The target is a MarR family transcriptional regulator from Haloferax.

Target sequence: MTPEQGGHTPLSPRAKQAFEHLQPIIDEYESGMPVTDARQQLQSADQDPDAVDELLNKGYLYEVEGRVYVT

Starting antibody Fv, numbered sequentially along its heavy (H:) and light (L:) chains: VH: QVQLVQSGAEVKKPGASVKVSCKASGYTLNDTTMNWVRQAPGQGLEWMGWIFPKYDATNYAQKVQGRVTMTADTSTSTAYMDLRSLRSDDTAVYYCARRSIDERIRTLDVWGQGTTVTVSS VL: DIVMTQTPLSLSVTPGQPASISCKSSQSLVYRNGNNRLYWYLQKPGQPPQLLIYKASNRFSGVPDRFSGSGSGTDFTLKISRVEAEDVGIYYCMQRIYGPATFGQGTKVEIK

In silico complex, binder last:
């Protein structure tokens, strides 16, 4: 079941910041960004790489075979 | 008018490196990705990777992963592709191409003129 | 990687006659919004590639209406209703849906 659009479960401030940073980059991959690259991108931007886990848990992102997609 | 102007032809020996420049005008380099595509003599087109300058994010084709570095200097509106440990099968014309900033299009709409890189012993 | 297969690889066409190029992908190119992420480029002799068709069927600005794209999923077609001398070159289909962007082998179009 694909998660609903982001707005059903509020994000923490760090996860909101991470989503705003990652979404344009993930959209450039168009079919998914390697999850390891997503964490590294947050780390390089002085953000929390573990924010990816919150985004996955709350359905703003989903993961297939090591790649993350915007829901 | 959007234009991409590339550096001149290069002749290299195996094992050397080459750095190709791509100077952009008519748009803001940060607004989209710059892609690199090469074409070996008599062959088709092969995508090498992109850089998204705003985020300093890169995505490289597996075939060149580890040998390529793509960078951008927004102050000079110039993108660079540095390919190391050159082999004879790296002989090709190298193109820069931007992804259209028009979200309806989202593909490579403006291409540089190409830079011929010849790798021979 | 998604494999893009063009047929034919070469076409020799009498001026004013139609031409048709097939492009088949190893996986569906339908993006989640319903758009087909399939593009057509023309590389004229001595020039970089130029965009003709985006998202399978939309003509890029300045492209004559004798060019049309069609197809969905894995099967796509570029048609030239009446080939002119300026249409000579190599035509490439390209996917940009996921993984590395990949091109077909190219179809060389010549005037006979």
């Amino acid at each position: 079941m694909t998660p609903e659009q982001g707005g059903h479960t509020p994000l923490s401030p760090r996860a909101k910041q991470a989503f705003e940073h990652l979404q344009p980059i993930i959209d450039e991959y168009e079919s998914g960004m390697p999850v390891t690259d997503a964490r590294q991108q947050l780390q390089s931007a002085d953000q929390d790489p573990d924010a990816v886990d919150e985004l996955l848990n709350k359905g703003y992102l989903y993961e297939v075979e090591g790649r993350v997609y915007v829901t | 008018q959007v234009q991409l102007v590339q550096s001149g032809a290069e002749v290299k020996k195996p094992g050397a490196s080459v750095k190709v420049s791509c100077k952009a005008s008519g748009y803001t380099l940060n607004d989209t990705t710059m892609n690199w595509v090469r074409q070996a003599p008599g062959q088709g087109l092969e995508w090498m990777g992109w850089i998204f300058p705003k985020y300093d994010a890169t995505n490289y084709a597996q075939k060149v992963q580890g040998r390529v570095t793509m960078t951008a200097d927004t102050s000079t509106s110039t993108a660079y592709m540095d390919l190391r440990s050159l082999r004879s099968d790296d002989t090709a014309v190298y193109y820069c191409a931007r992804r259209s900033i028009d979200e309806r299009i989202r593909t490579l709409d403006v291409w540089g003129q190409g830079t011929t890189v010849t790798v021979s012993s | 990687d998604i494999v893009m297969t063009q047929t034919p690889l070469s076409l020799s066409v009498t001026p004013g006659q139609p031409a048709s190029i097939s492009c088949k992908s190893s996986q569906s190119l339908v993006y989640r919004n319903g758009n087909n992420r399939l593009y057509w480029y023309l590389q004229k002799p001595g020039q970089p590639p130029q965009l003709l068709i985006y998202k399978a069927s939309n003509r890029f600005s300045g492209v004559p209406d004798r060019f049309s794209g069609s197809g969905s999923g894995t099967d796509f077609t570029l048609k030239i209703s009446r080939v002119e001398a300026e249409d000579v070159g190599i035509y490439y289909c390209m996917q940009r849906i996921y993984g590395p962007a990949t091109f077909g082998q190219g179809t060389k179009v010549e005037i006979k």

All structures and binding outcomes here are computed predictions, not measurements.

Engineered into the starting design, L:Y31H and L:R32W are predicted to loosen binding greatly. Both sit in CDR-L1, where L:Tyr31 hydrogen-bonds to the backbone of target Glu30 and L:Arg32 just grazes target Val70. The mutant cannot be placed reliably on the target. Histidine has less reach than tyrosine, and tryptophan removes a positive charge near an acidic site, so either could be responsible. The starting design remains the running best.

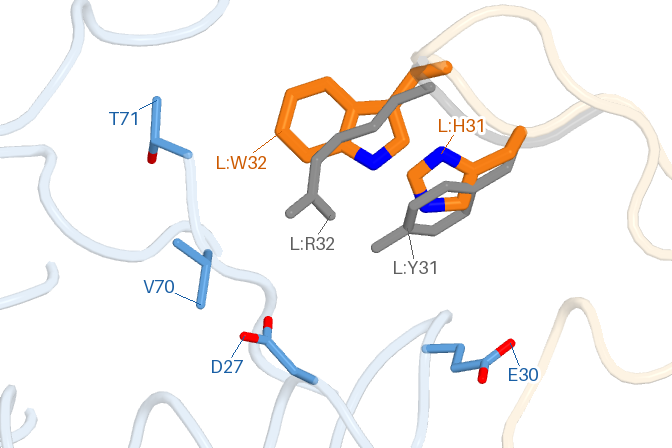
L:R32W and L:Y31H are laid onto the earlier pose, with old side chains in gray, new ones in orange, and target Asp27, Glu30, Val70 and Thr71 in blue. Only one of the repeated predictions is pictured each time, with dashes for its possible hydrogen bonds; some don't hold up in repeat predictions, and the text doesn't count them.

For predicted binding, H:W50F with L:I97Y is strongly detrimental. H:Trp50 in CDR-H2 lies against Glu28 and Tyr29 on a target helix, while L:Ile97 in CDR-L3 uses its backbone to hydrogen-bond with Ser31 in the adjoining target loop. No dependable pose emerges for this mutant. A smaller ring may cover the helix less well, or the bulky tyrosine may disturb CDR-L3. Neither change is kept.

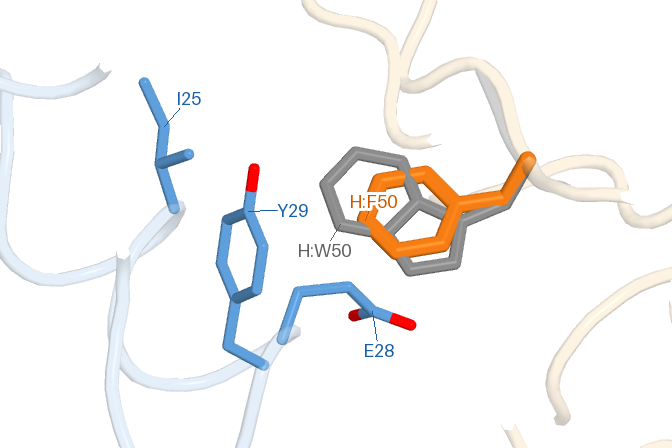
H:W50F is overlaid on the earlier pose beside target Ile25, Glu28 and Tyr29.

The next mutant modifies the binder through H:Y55T, and its computed affinity falls sharply. H:Tyr55 in CDR-H2 rests on the target's helical His21, Pro24 and Ile25, and its backbone hydrogen-bonds to target Gln41. With threonine, the binding geometry is uncertain. A short, branched side chain probably cannot span this largely nonpolar patch as a ring does, and the tyrosine stays.

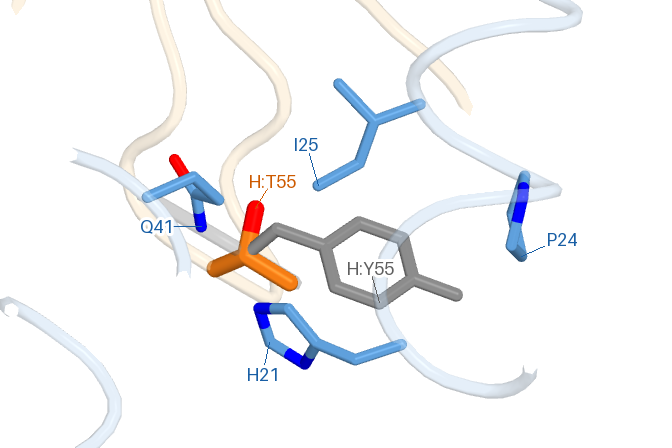
H:Y55T is placed on the earlier pose with target His21, Pro24, Ile25 and Gln41.

Built into the running best, L:Y31N and L:Y98R tighten predicted binding, and both are carried forward. L:Asn31 gives up the tyrosine's hydrogen bond to the target Glu30 backbone and makes no lasting contact, while L:Arg98 sits against target Ser31 but loses the backbone hydrogen bond that L:Tyr98 makes there. Elsewhere, H:Phe52 gains contact with target Pro24, and L:Ile97 loses a hydrogen bond to target Ser31. These contacts do not readily explain the gain, and neither change can take the credit alone.

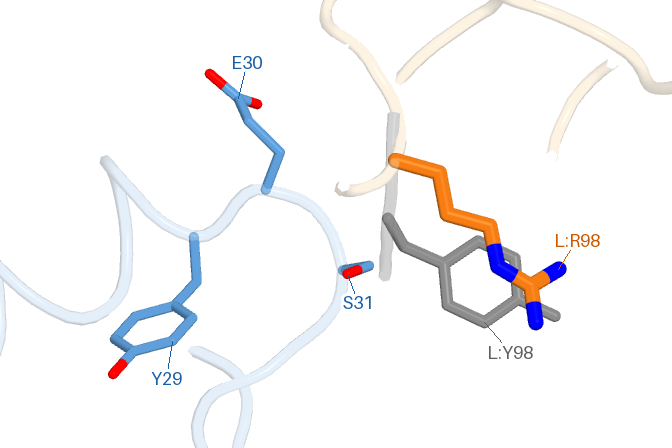
L:Y98R is shown with target Tyr29, Glu30 and Ser31.

For binding to the target, H:N30T is predicted to be about neutral. Neither asparagine nor threonine at this CDR-H1 position touches the target consistently, which may be why the swap is tolerated. A hydrogen bond that L:Arg32 makes to the target Val70 backbone in the running best disappears at little apparent cost. The change is not adopted.

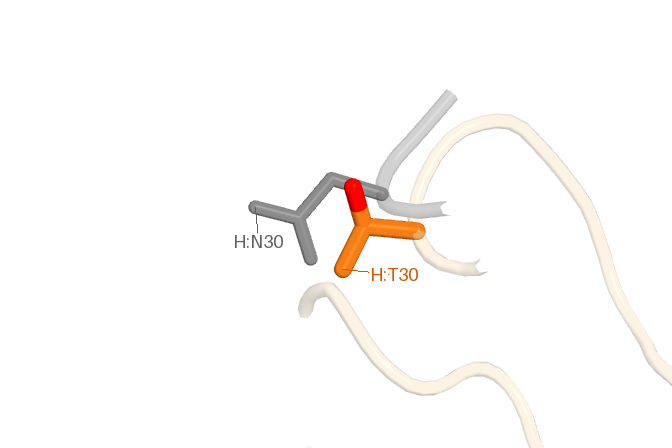
H:N30T is shown with no target residue near enough to draw.

With H:T33S and L:I97D, the binder's expected affinity falls. In CDR-H1, H:Thr33 both hydrogen-bonds to target Glu28 and nestles against it; serine, lacking the methyl group, keeps only the bond. L:Ile97 brushes target Glu30 and Ser31 in this running best, whereas the aspartate brushes target Tyr29.

The pose also shifts. H:Arg99 gains contacts with target Glu28 and the Asp27 backbone, but H:Arg106 loses its salt bridge to target Glu28, H:Asn59 leaves target Tyr29, and L:Arg32 releases target Val70. Both the missing methyl and a negative charge near acidic residues are plausible causes, and the pair is dropped.

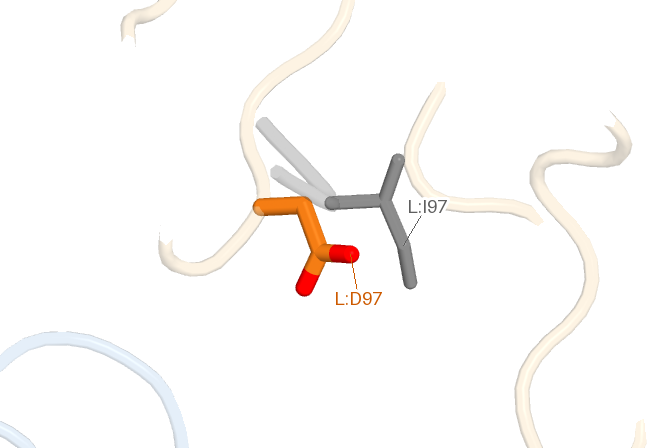
L:I97D is shown with the old binder laid onto the new pose and no target residue close enough to draw.

Introduced into the running best, L:R98F loosens modelled binding. Phenylalanine lies against target Ser31 just as arginine does, but across the interface H:Tyr55 loses its backbone hydrogen bond to target Gln41. A wholly nonpolar side chain may be a poorer match for this polar target loop, although the local contacts do not settle it. L:Arg98 stays in the running best.

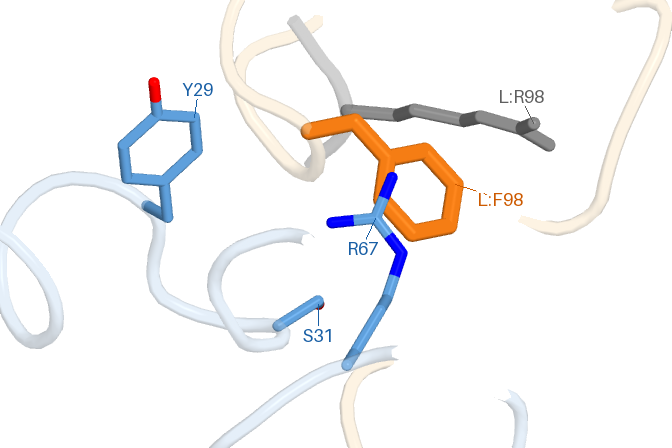
L:R98F appears with target Tyr29, Ser31 and Arg67, the old binder laid onto the new pose.

For predicted binding, L:G99Q is beneficial, and it joins the running best. Glycine at this CDR-L3 position offers a backbone hydrogen bond to target Ser31. Glutamine instead lies along target Tyr29 and hydrogen-bonds to the backbone of target Glu28. The likely advantage is reach, since a long side chain with an amide tip can meet both an aromatic ring and polar groups at the end of the helix.

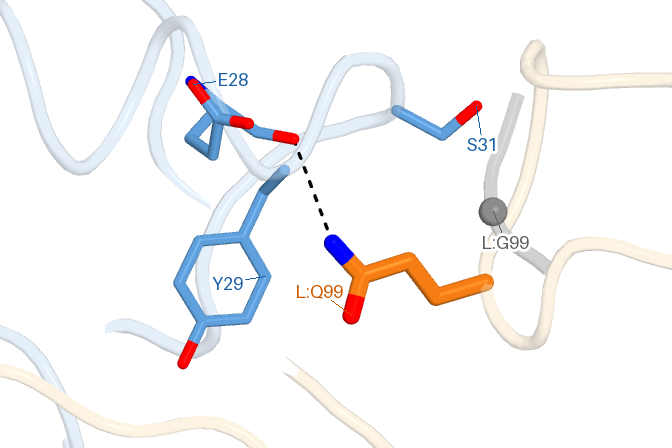
L:G99Q is shown with target Glu28, Tyr29 and Ser31.

Through L:R98Y the binder regains its starting residue, and its computed affinity rises, making this the running best. Tyrosine contacts target Ser31 as arginine does. Meanwhile, H:Arg106 loses its salt bridge to target Glu28 and L:Gln99 loses its bond to that residue's backbone, so the contacts do not account for the improvement.

Tyrosine outperforms arginine where phenylalanine does not, which suggests that a polar tip matters here, though the comparisons have different neighbours at L:99. The result also hints that L:Y31N is the helpful half of the earlier pair, without isolating it.

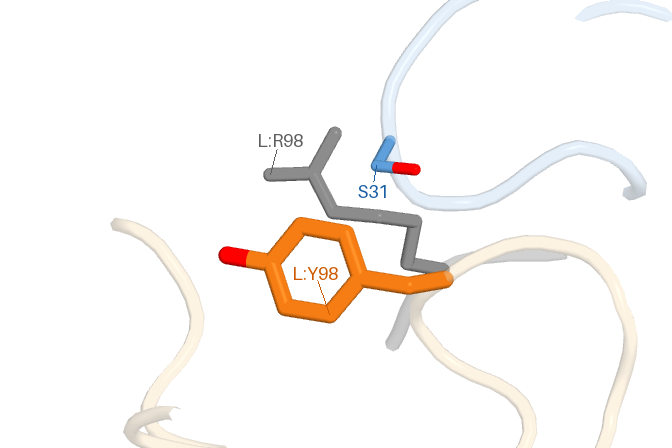
L:R98Y is shown beside target Ser31.

Engineered into the running best, L:Q99A is predicted to weaken binding severely. Alanine still touches target Tyr29 and adds a backbone hydrogen bond to target Ser31, while L:Asn31 gains a hydrogen bond to target Glu30 and L:Arg96 meets target Tyr29. However, L:Arg96 loses its salt bridge to target Glu30, L:Ile97 loses its backbone pairing with target Ser31, and H:Asn59 leaves target Tyr29. Glutamine's larger side chain may hold CDR-L3 in a position that supports those interactions, and it is retained.

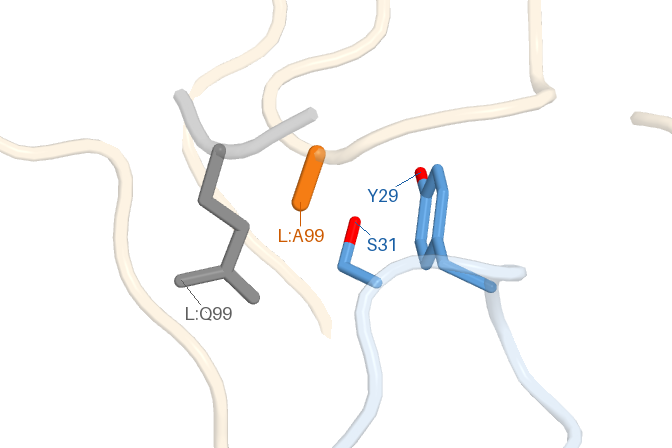
L:Q99A is shown with target Tyr29 and Ser31.

For modelled binding, L:I97M with L:P100T is highly detrimental. In the running best, the L:Ile97 backbone hydrogen-bonds with target Ser31, and L:Pro100 has no persistent target contact. The mutant has no trustworthy pose to compare. Branched isoleucine and cyclic proline both restrict the backbone, so replacing them may leave CDR-L3 too flexible. Both changes are discarded.

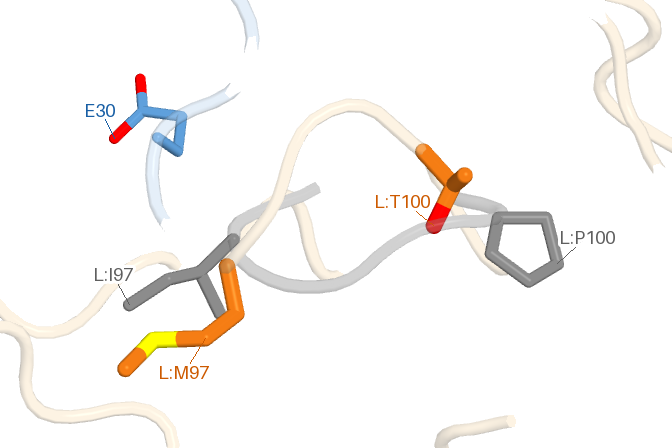
L:I97M and L:P100T are overlaid on the earlier pose near target Glu30.

When the binder is modified through H:Y55F, its predicted affinity holds about steady. Phenylalanine covers the same target residues, His21, Pro24 and Ile25, and keeps the backbone hydrogen bond to target Gln41. Read alongside the threonine mutant, this suggests that the ring does the work and the hydroxyl is dispensable. With no clear gain, the running best keeps tyrosine.

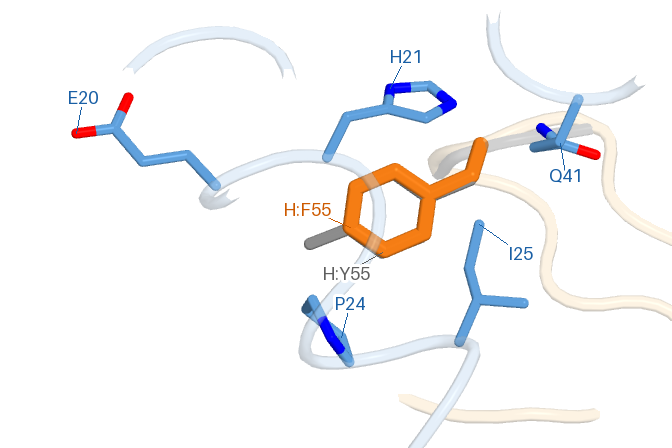
H:Y55F is shown with target Glu20, His21, Pro24, Ile25 and Gln41.

Added to the running best, H:R106N and L:I97K loosen computed binding drastically. H:Arg106 in CDR-H3 forms a salt bridge with target Glu30 and hydrogen-bonds to the target Asp27 backbone, while L:Ile97 pairs with target Ser31. The mutant's placement is too uncertain to assign contacts. Asparagine lacks arginine's charge and reach, and lysine may unsettle CDR-L3 despite carrying a charge that complements the site. The effects cannot be separated, and neither change is kept.

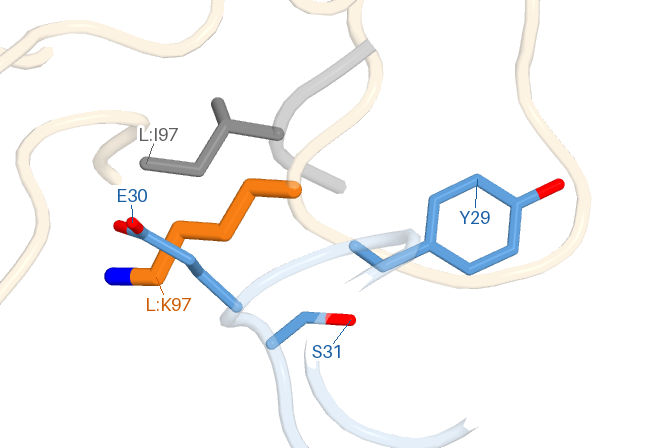
L:I97K is shown with target Tyr29, Glu30 and Ser31.

For binding to the target, H:I101S with L:Q99G is predicted to be very detrimental. Position H:101 in CDR-H3 makes no sustained contact with either side chain. Glycine at L:99 trades the contact with target Tyr29 for a backbone hydrogen bond to target Ser31, and L:Ile97 loses its own bonds to that serine. Target Glu28 gains contact with H:Phe52 and a salt bridge with H:Arg106, apparently without compensating. The resemblance to the alanine mutant points toward the loss of glutamine, although H:I101S could act indirectly. The pair is rejected.

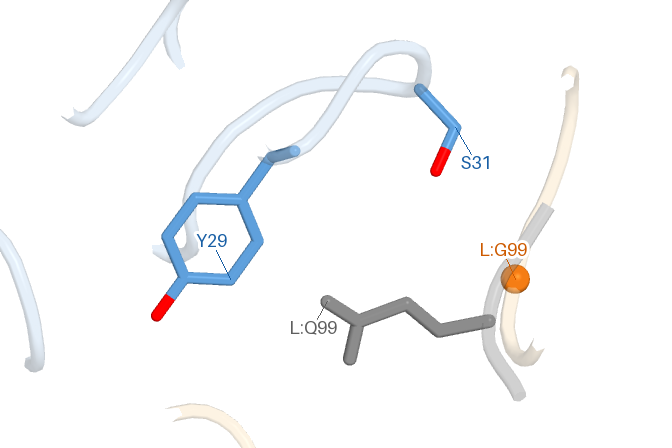
L:Q99G is shown with target Tyr29 and Ser31.

With H:T33Y, the binder's expected affinity falls steeply. Tyrosine still touches target Glu28 but loses threonine's hydrogen bond to it, bonding to the target Pro24 backbone instead. The pose shifts, parting H:Trp50 from target Glu28, H:Phe52 from target Pro24 and H:Tyr55 from target Gln41, although H:Trp50 gains a hydrogen bond to target Tyr29 and H:Arg106 a salt bridge to target Glu28. The ring is probably too large for this spot, and threonine stays.

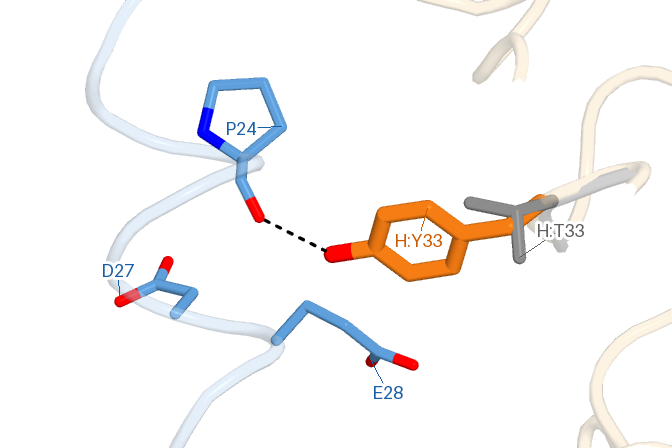
H:T33Y appears with target Pro24, Asp27 and Glu28, the old binder laid onto the new pose.

The best design overall is the one produced by L:R98Y. It differs from the start only by L:Y31N and L:G99Q, has a confidently modelled interface, and is predicted to bind far better.

Its sequence: VH: QVQLVQSGAEVKKPGASVKVSCKASGYTLNDTTMNWVRQAPGQGLEWMGWIFPKYDATNYAQKVQGRVTMTADTSTSTAYMDLRSLRSDDTAVYYCARRSIDERIRTLDVWGQGTTVTVSS VL: DIVMTQTPLSLSVTPGQPASISCKSSQSLVNRNGNNRLYWYLQKPGQPPQLLIYKASNRFSGVPDRFSGSGSGTDFTLKISRVEAEDVGIYYCMQRIYQPATFGQGTKVEIK

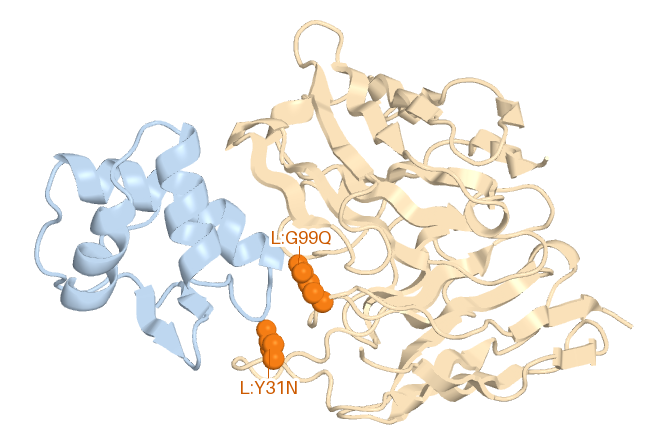
The whole final complex is shown with the target in pale blue, the binder in pale orange, and the side chains that differ from the start as orange spheres.

The predictions favor a binder that meets the target's acidic Glu28 and Glu30 with positive charge, here from H:Arg99, H:Arg106, L:Arg37 and L:Arg96. Along the target helix they favor aromatic cover from H:Trp50, H:Phe52 and H:Tyr55. The evidence is clearest at H:55, where tyrosine or phenylalanine serves. H:33 appears to need a small hydrogen-bonding side chain such as threonine beside target Glu28.

Around target Tyr29 and Ser31, the predictions favor glutamine at L:99, tyrosine at L:98, and an L:Ile97 backbone positioned to pair with the serine. Asparagine at L:31 belongs to the best combination, though it is never tested alone. They disfavor a bulky ring at H:33, a short side chain at H:55 or L:99, and phenylalanine at L:98. Replacing L:Arg32, L:Ile97, L:Pro100, H:Trp50 or H:Arg106 also looks risky, but that evidence comes only from paired changes.